Q: What surface of the target does this binder cover?

A: A largely helical face of a type II toxin-antitoxin system RelE/ParE family toxin from Lactococcus hodotermopsidis. The binder, a 92-residue minibinder, lays four strands across it. Nothing here is measured: all structures and outcomes are computational predictions.

Q: The target sequence is: MRMLVTDSFYEDYNGIIKFLIENNATQKYIAKVESEIKQALDSIEESPYGNPKIEDTPFRKKIRFKYITLYVIYDEFVRVARVFHEKEDWINELD

The starting binder is: MTFFEVKDEDFSISVIVKDGKLYVLLFFPSKRDRTFSSAVYVASDVKVSDDEIIIETEDGEVVFDISDKNEEIRKEIKDMVEKALKVLKEEQ

Here is the predicted structure of the unmutated complex.
Amino acid sequence: MRMLVTDSFYEDYNGIIKFLIENNATQKYIAKVESEIKQALDSIEESPYGNPKIEDTPFRKKIRFKYITLYVIYDEFVRVARVFHEKEDWINELD
Amino acid sequence: MTFFEVKDEDFSISVIVKDGKLYVLLFFPSKRDRTFSSAVYVASDVKVSDDEIIIETEDGEVVFDISDKNEEIRKEIKDMVEKALKVLKEEQ
Repeated sequence: MRMLVTDSFYEDYNGIIKFLIENNATQKYIAKVESEIKQALDSIEESPYGNPKIEDTPFRKKIRFKYITLYVIYDEFVRVARVFHEKEDWINELD
Repeated sequence: MTFFEVKDEDFSISVIVKDGKLYVLLFFPSKRDRTFSSAVYVASDVKVSDDEIIIETEDGEVVFDISDKNEEIRKEIKDMVEKALKVLKEEQ
């Protein structure tokens, strides 16, 4: 299934990296986070229906490592919408 | 921490100066809309020409082609990198 990564996702992703740098994460840890988020996208592409829907929203959530990736399934593609750290109040950030 | 960004429809580059270190963040949305590419580098130096961004890291040189970007964007990247390197020097 085709995957569309949105501007909102990449803004979230860059914000995660910026936060890690602000909090003195090592380069090795940053690379780990990048790898885990990319693997979450790979997992979504392989099995888009394999993750739970969020009640009362069109979103599904993929949890991997410490990050939650939100996406929506359309007829022929997946829209990857957001990514948050598990400790964020991301439910209140949904459109 | 000091943060600079140049953003375009096809990519973004961010430069962060923190505690005497320079971080370069690259994000490239896939033009084939399947995936994206991203990387974070800790750089000792960054050089920008009309055609390329060259990132000097402890593991070697990383080169990114920007020749397909419009002239204004290439100038913005060059100006941003110059500002970031100046801030880095002041923190060292």

How do they meet?

A: The binder's central strands cover a hydrophobic stretch that includes target F9, Y10, Y13, I17, I21 and L41, with polar and charged residues around it. Each mutant is compared with the parent, the best design up to that point.

Q: Is the F27E mutant worse at binding the target than the parent?

A: Yes, it is predicted to be far worse. Binder F27, on the third strand, rests against target Y10 and Y13. With glutamate there, no reliable complex emerges, probably because a charge is costly to bury against aromatic rings. The parent stays.

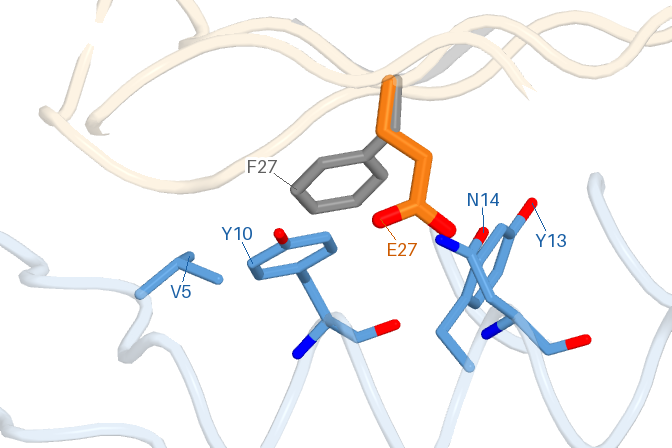
F27E laid onto the parent's pose near target Y10 and Y13, with the old side chain gray, the new one orange and target residues blue. Dashes in these pictures mark polar contacts in a single prediction; a bond that most other predictions lack is treated as absent in the text.

Q: Is F3Y better, worse or the same?

A: Better, by prediction. Binder residue 3, on the first strand, still lies against target K18, and the added hydroxyl hydrogen-bonds to target N14. The gain plausibly comes from reaching a polar partner without giving up the ring. This becomes the parent.

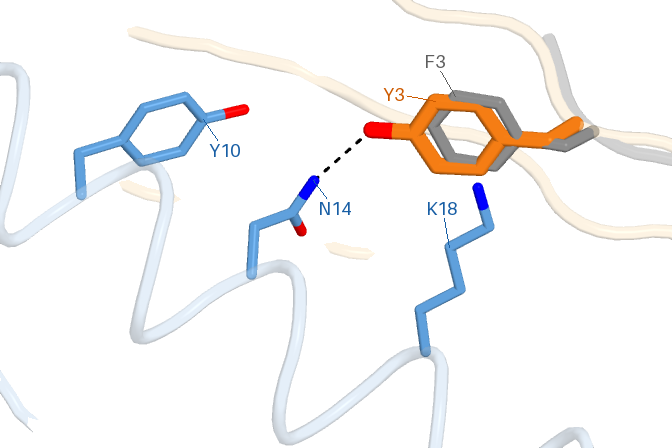
F3Y with target Y10, N14 and K18.

Q: Does F36T impair binding?

A: Yes, modelled binding is impaired. Binder F36, on the fourth strand, covers target V5, F9, Y13 and L41, whereas threonine finds no stable partner. Binder S38 also loses its hydrogen bonds to target Y13 and E34. The small side chain seems to leave a hydrophobic patch uncovered, and the swap is dropped.

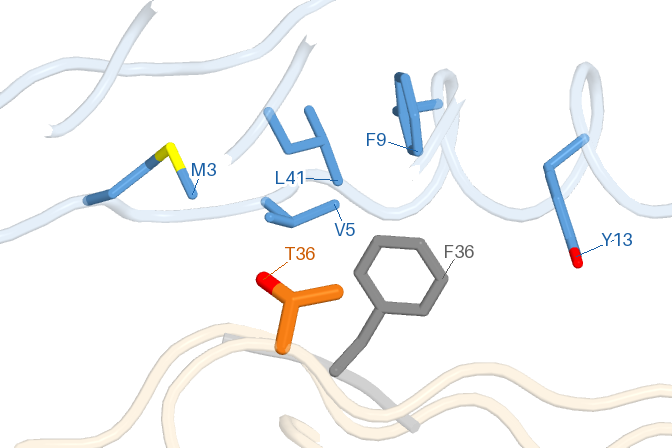
F36T with target V5, F9, Y13 and L41.

Q: Characterise the outcome of F27G with F36L.

A: Impaired binding is predicted, so the parent stands. Leucine 36 still reaches target F9, Y13 and L41 and adds Y10 and K38, but glycine 27 only grazes target Y10. Binder Y3 loses its hydrogen bond to target N14. The missing ring at 27 is a likely cost, though neither swap is isolated.

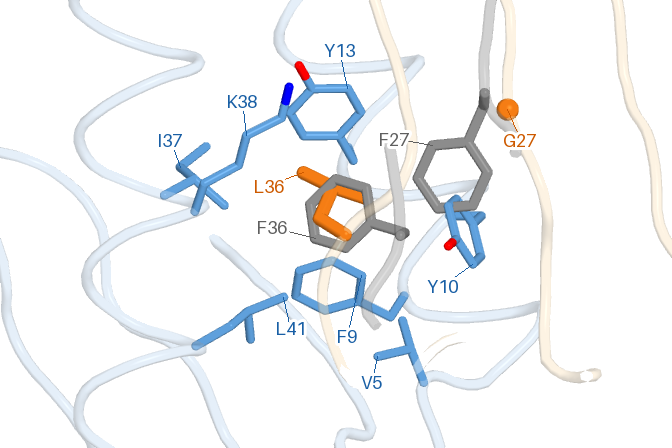
F27G and F36L with target F9, Y10, Y13 and L41.

Q: Would S14H count as affinity-maturing?

A: No, it erodes predicted affinity and is discarded. Binder S14, on the second strand, sits at the limit of contact with target Y10 and N14. Histidine gives no dependable binding pose, perhaps because there is too little room for a ring.

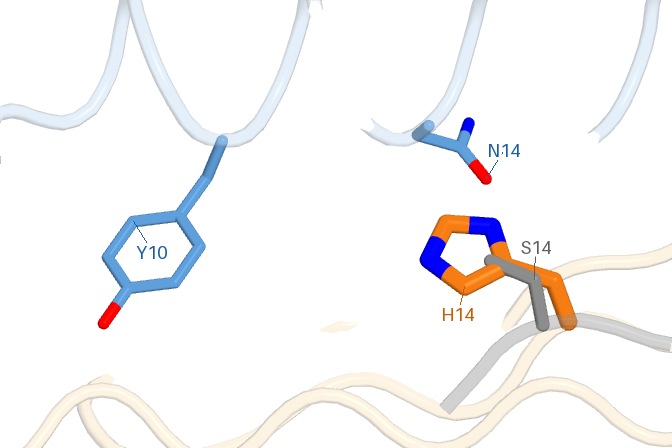
S14H with target Y10 and N14.

Q: Give me a call on E5L, F28K and P29Y together: keep, cut or indifferent?

A: Keep; computed binding improves. On the first strand, leucine 5 trades a hydrogen bond to target Y10 for packing against target E11 and N14. On the third, tyrosine 29 reaches target V5, where proline had no lasting contact, while residue 28 has none before or after. Binder D10 gains a backbone hydrogen bond to target Y10, and binder Y3 loses its bond to target N14. Wider coverage may explain the gain, but the credit belongs to the group, which makes the new parent.

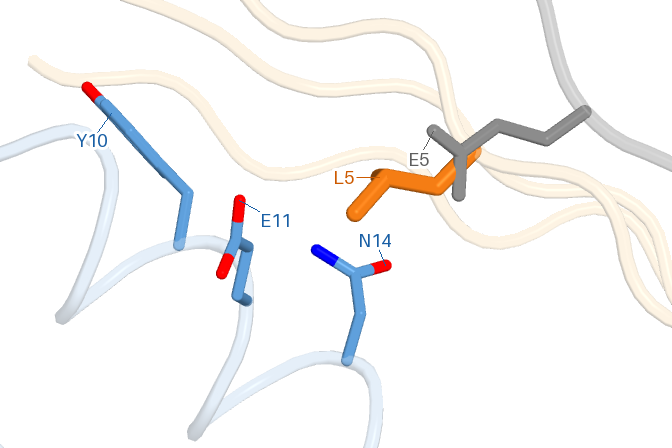
E5L with target Y10, E11 and N14.

Q: On this parent, is the F36T mutant a worse binder?

A: No, it is predicted to be better, and it is carried forward. Here binder F36 lies on target M3, V5 and L41, and threonine leans on target K38 instead. The same swap hurt earlier, so context matters. Binder Y29 now reaches target V5, which may make the ring at 36 dispensable, although that does not fully explain an improvement.

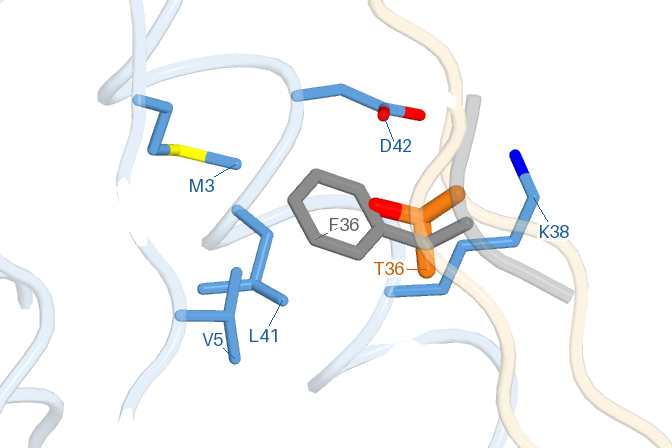
F36T with target M3, V5, K38 and L41.

Q: Is Y3N with A39M and V40I better, worse or the same?

A: Far worse in the prediction, and none is kept. Asparagine 3 still touches target K18. On the fourth strand, methionine 39 makes a backbone hydrogen bond to target E34, which alanine only brushed, and isoleucine 40 shifts from target I30 to I17 and E34. Binder S12 loses its hydrogen bond to target N14, but the contacts hardly account for so large a fall.

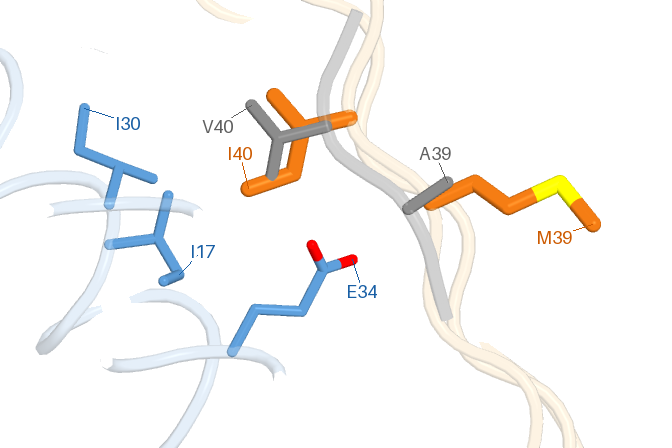
A39M and V40I with target I17, I30 and E34.

Q: Do D10L, F27W and S38H together impair binding?

A: Yes, severely, according to the model. In the parent, binder F27 now spans target F9, Y10, Y13 and L41; tryptophan gains V5 but loses Y13. Leucine 10, in a loop, gives up the backbone hydrogen bond to target Y10. Histidine 38 packs against target Y13, E34 and K38 but lacks serine's hydrogen bond to E34. Crowding and lost polar contacts could both contribute. The parent is unchanged.

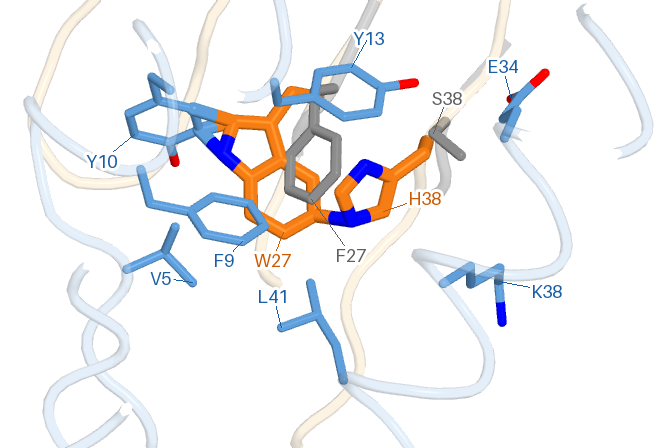
F27W and S38H with target F9, Y10, Y13, E34 and L41.

Q: Characterise the outcome of the binder swap K18D.

A: Predicted binding is badly impaired. The binder's lysine, on the second strand, lies along target I21 and E22 and hydrogen-bonds to target N24. Aspartate yields no trustworthy pose and is rejected. It is probably too short for those contacts, and it brings a negative charge toward target E22.

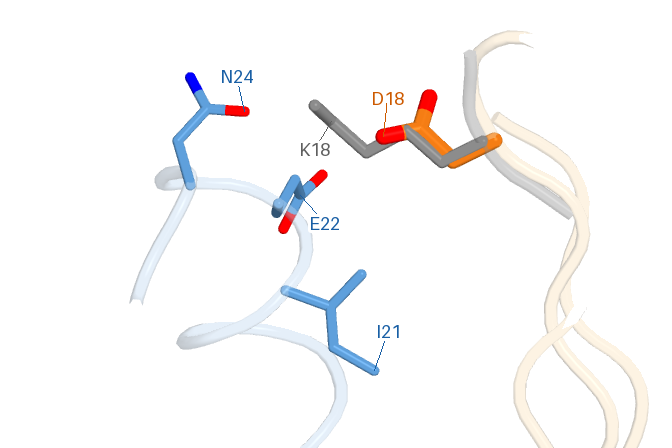
Binder K18D laid onto the parent's pose near target I21, E22 and N24.

Q: Would K7N, S12L and S14H together mature affinity?

A: No, expected affinity falls sharply, so the parent remains. Binder K7 packs against target D7, Y10 and E11, forming a salt bridge with E11, while binder S12 and S14 now both hydrogen-bond to target N14. The mutant has no convincing pose. S14H already hurt alone in an earlier parent, so the other swaps cannot be judged separately.

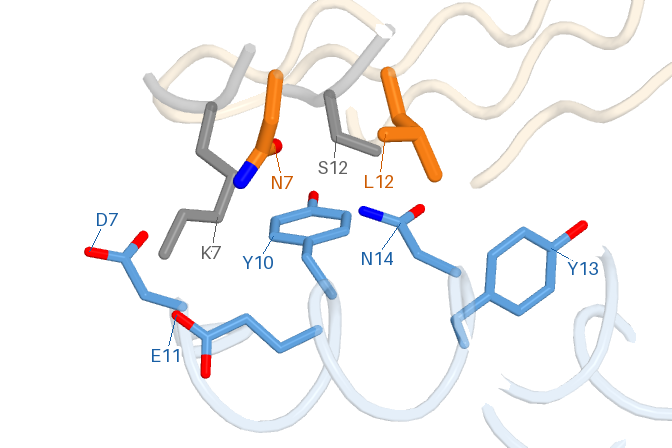
K7N and S12L with target D7, Y10, E11 and N14.

Q: Keep, cut or indifferent on L25V with A39G?

A: Keep; modelled binding improves, making this the parent. Valine 25, on the third strand, meets target I17 as leucine did, and glycine 39, like alanine, only skims target E34. The contacts do not explain the gain. Smaller side chains might let the sheet settle more comfortably.

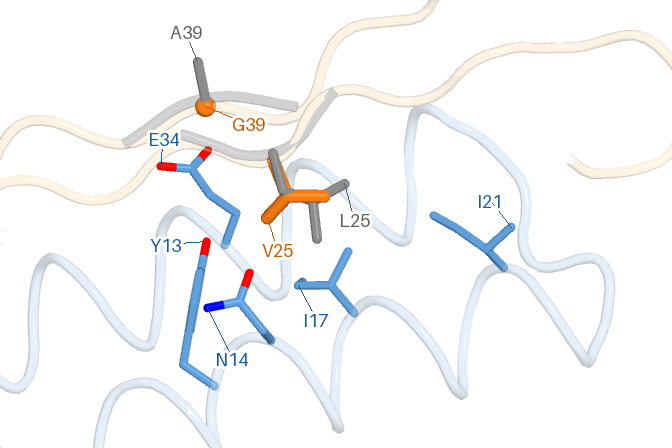
L25V and A39G with target I17 and E34.

Q: Is the F27M mutant worse than the parent?

A: No, it is predicted to be better, and it takes over as parent. Methionine keeps the ring's contacts with target F9, Y10, Y13 and L41. Around it, binder V25 reaches target Y13, binder Y29 reaches target E45, and binder D10 hydrogen-bonds to the backbone of target V5. A flexible hydrophobic chain may fill this site while letting its neighbours move closer.

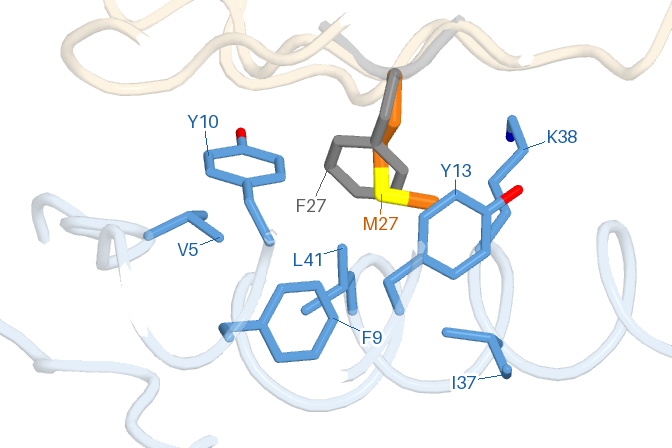
F27M with target F9, Y10, Y13 and L41.

Q: Is M1L better, worse or the same?

A: About the same, as computed, so it is not adopted. At the binder's N-terminus, either side chain rests on target K18 and E22, presumably against their aliphatic stems.

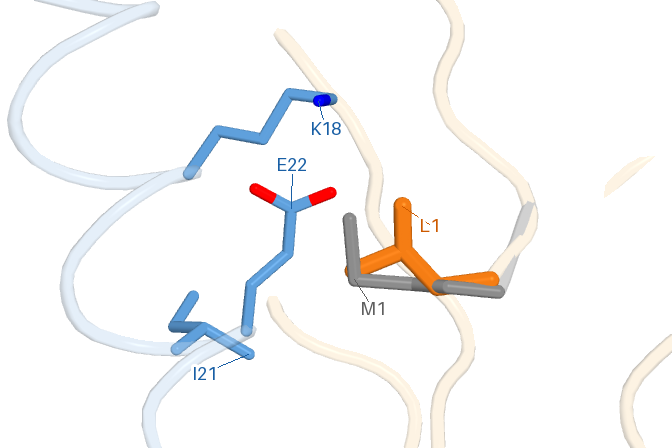
M1L with target K18, I21 and E22.

Q: Does V42I impair binding?

A: No; predicted binding is left essentially intact. Binder residue 42, on the fourth strand, touches target Q27 either way. The extra carbon finds no new partner at this edge, and valine stays.

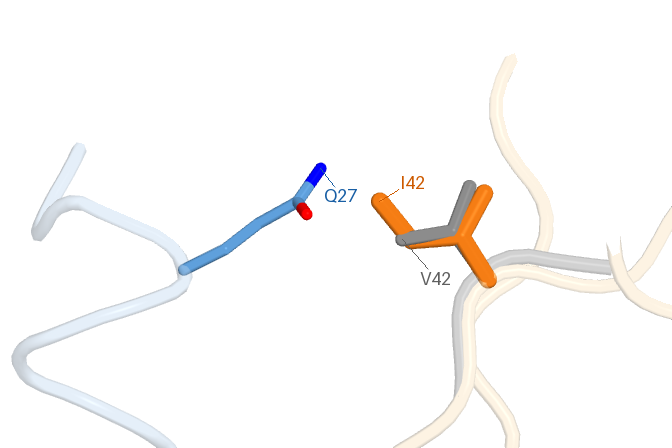
V42I with target Q27.

Q: Characterise the outcome of K7H.

A: Roughly unchanged binding is predicted. Histidine on the binder's first strand replaces the salt bridge to target E11 with hydrogen bonds to target D7 and E11, and no longer packs against target Y10. These acids seem content with either partner. The parent keeps its lysine.

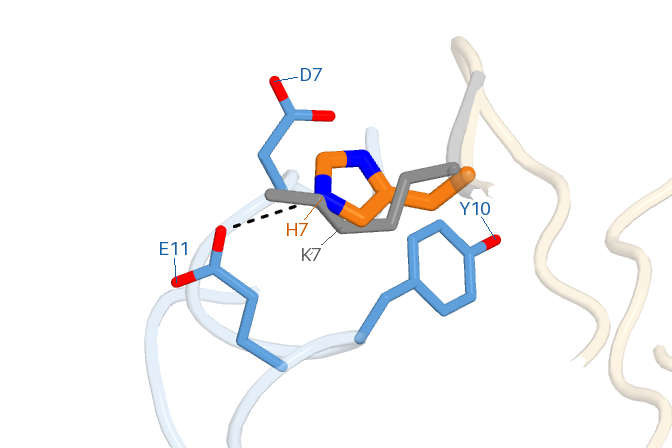
K7H with target D7, Y10 and E11.

Q: Would F11L be affinity-maturing?

A: No, expected affinity stays about flat, and the swap is left out. Binder residue 11, on the second strand, hydrogen-bonds to target Y10 through its backbone, which leucine can do too. Binder D10 and Y29 lose their contacts with target V5 at little apparent cost.

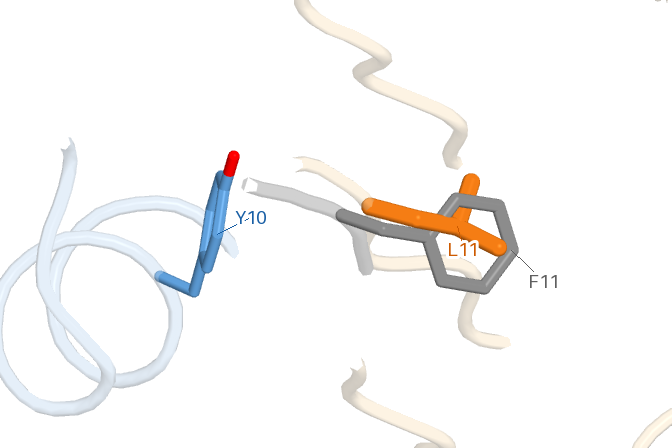
F11L with target Y10.

Q: What is the call on Y3L, R34E and S38P together?

A: Cut; predicted binding is far worse. Leucine 3 still meets target K18. On the fourth strand, glutamate 34 loses arginine's salt bridge to target E45, and proline 38 packs against target E34 and K38 but loses serine's hydrogen bond. Charge reversal near an acid and proline within a strand are both plausible causes, though neither is tested alone.

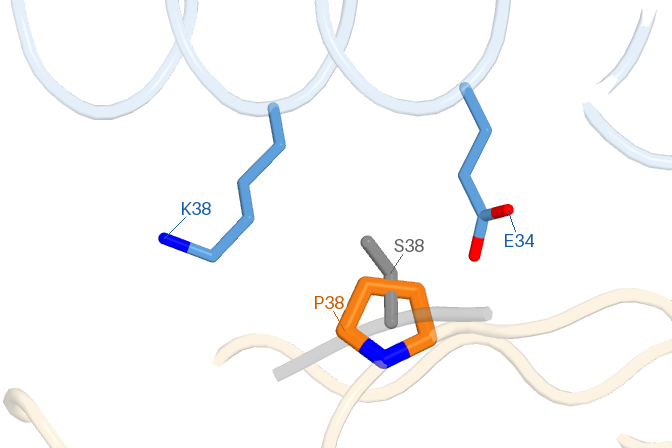
S38P with target E34 and K38.

Q: Is the mutant with M1A and D10E worse than the parent?

A: No, it is predicted to be about equivalent, and the parent stays. Alanine 1 keeps target E22 but lets go of target K18. Glutamate 10 keeps the backbone hydrogen bond to target Y10 but loses the bond to target V5. New contacts, such as binder T36 against target L41, may offset the losses.

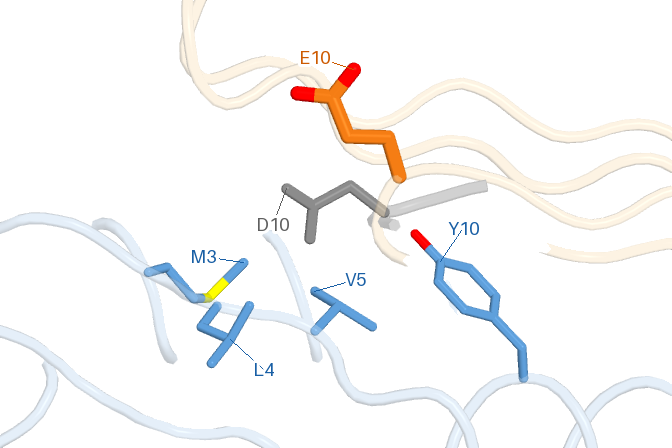
D10E with target V5 and Y10.

Q: Which design is best overall?

A: The parent established by F27M, which is predicted to bind far better than the start, with a confidently modelled interface. It carries F3Y, E5L, L25V, F27M, F28K, P29Y, F36T and A39G.

Its sequence is: MTYFLVKDEDFSISVIVKDGKLYVVLMKYSKRDRTTSSGVYVASDVKVSDDEIIIETEDGEVVFDISDKNEEIRKEIKDMVEKALKVLKEEQ

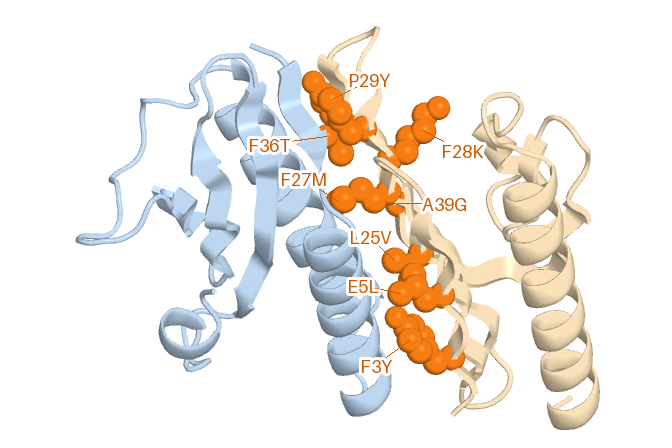
The final complex, with the target pale blue, the binder pale orange and side chains that differ from the start as orange spheres.

Q: What does this target want from a binder?

A: The predictions favor a hydrophobic centre of moderate bulk. Binder position 27 covers target F9, Y10, Y13 and L41, and methionine does best among the residues tried. Binder I16, Y23, V25 and V40 extend that cover over target I17, I21 and I30. Threonine at 36 is favored only in the later setting, where binder Y29 reaches target V5.

Around the centre, the favored design has tyrosine at 3 against target K18, small polar residues at 12 and 14 facing target N14, and lysine at 18 near target E22 and N24. Target acids get complementary partners: lysine or histidine at 7 for D7 and E11, arginine at 34 for E45, and serine at 38 for E34. Binder positions 1, 11 and 42 tolerate the modest swaps tried.

The predictions argue against an acid at binder position 18 or 27 and histidine at 14. Glycine or tryptophan at 27, glutamate at 34, and histidine or proline at 38 are also suspect, though they appear only alongside other swaps.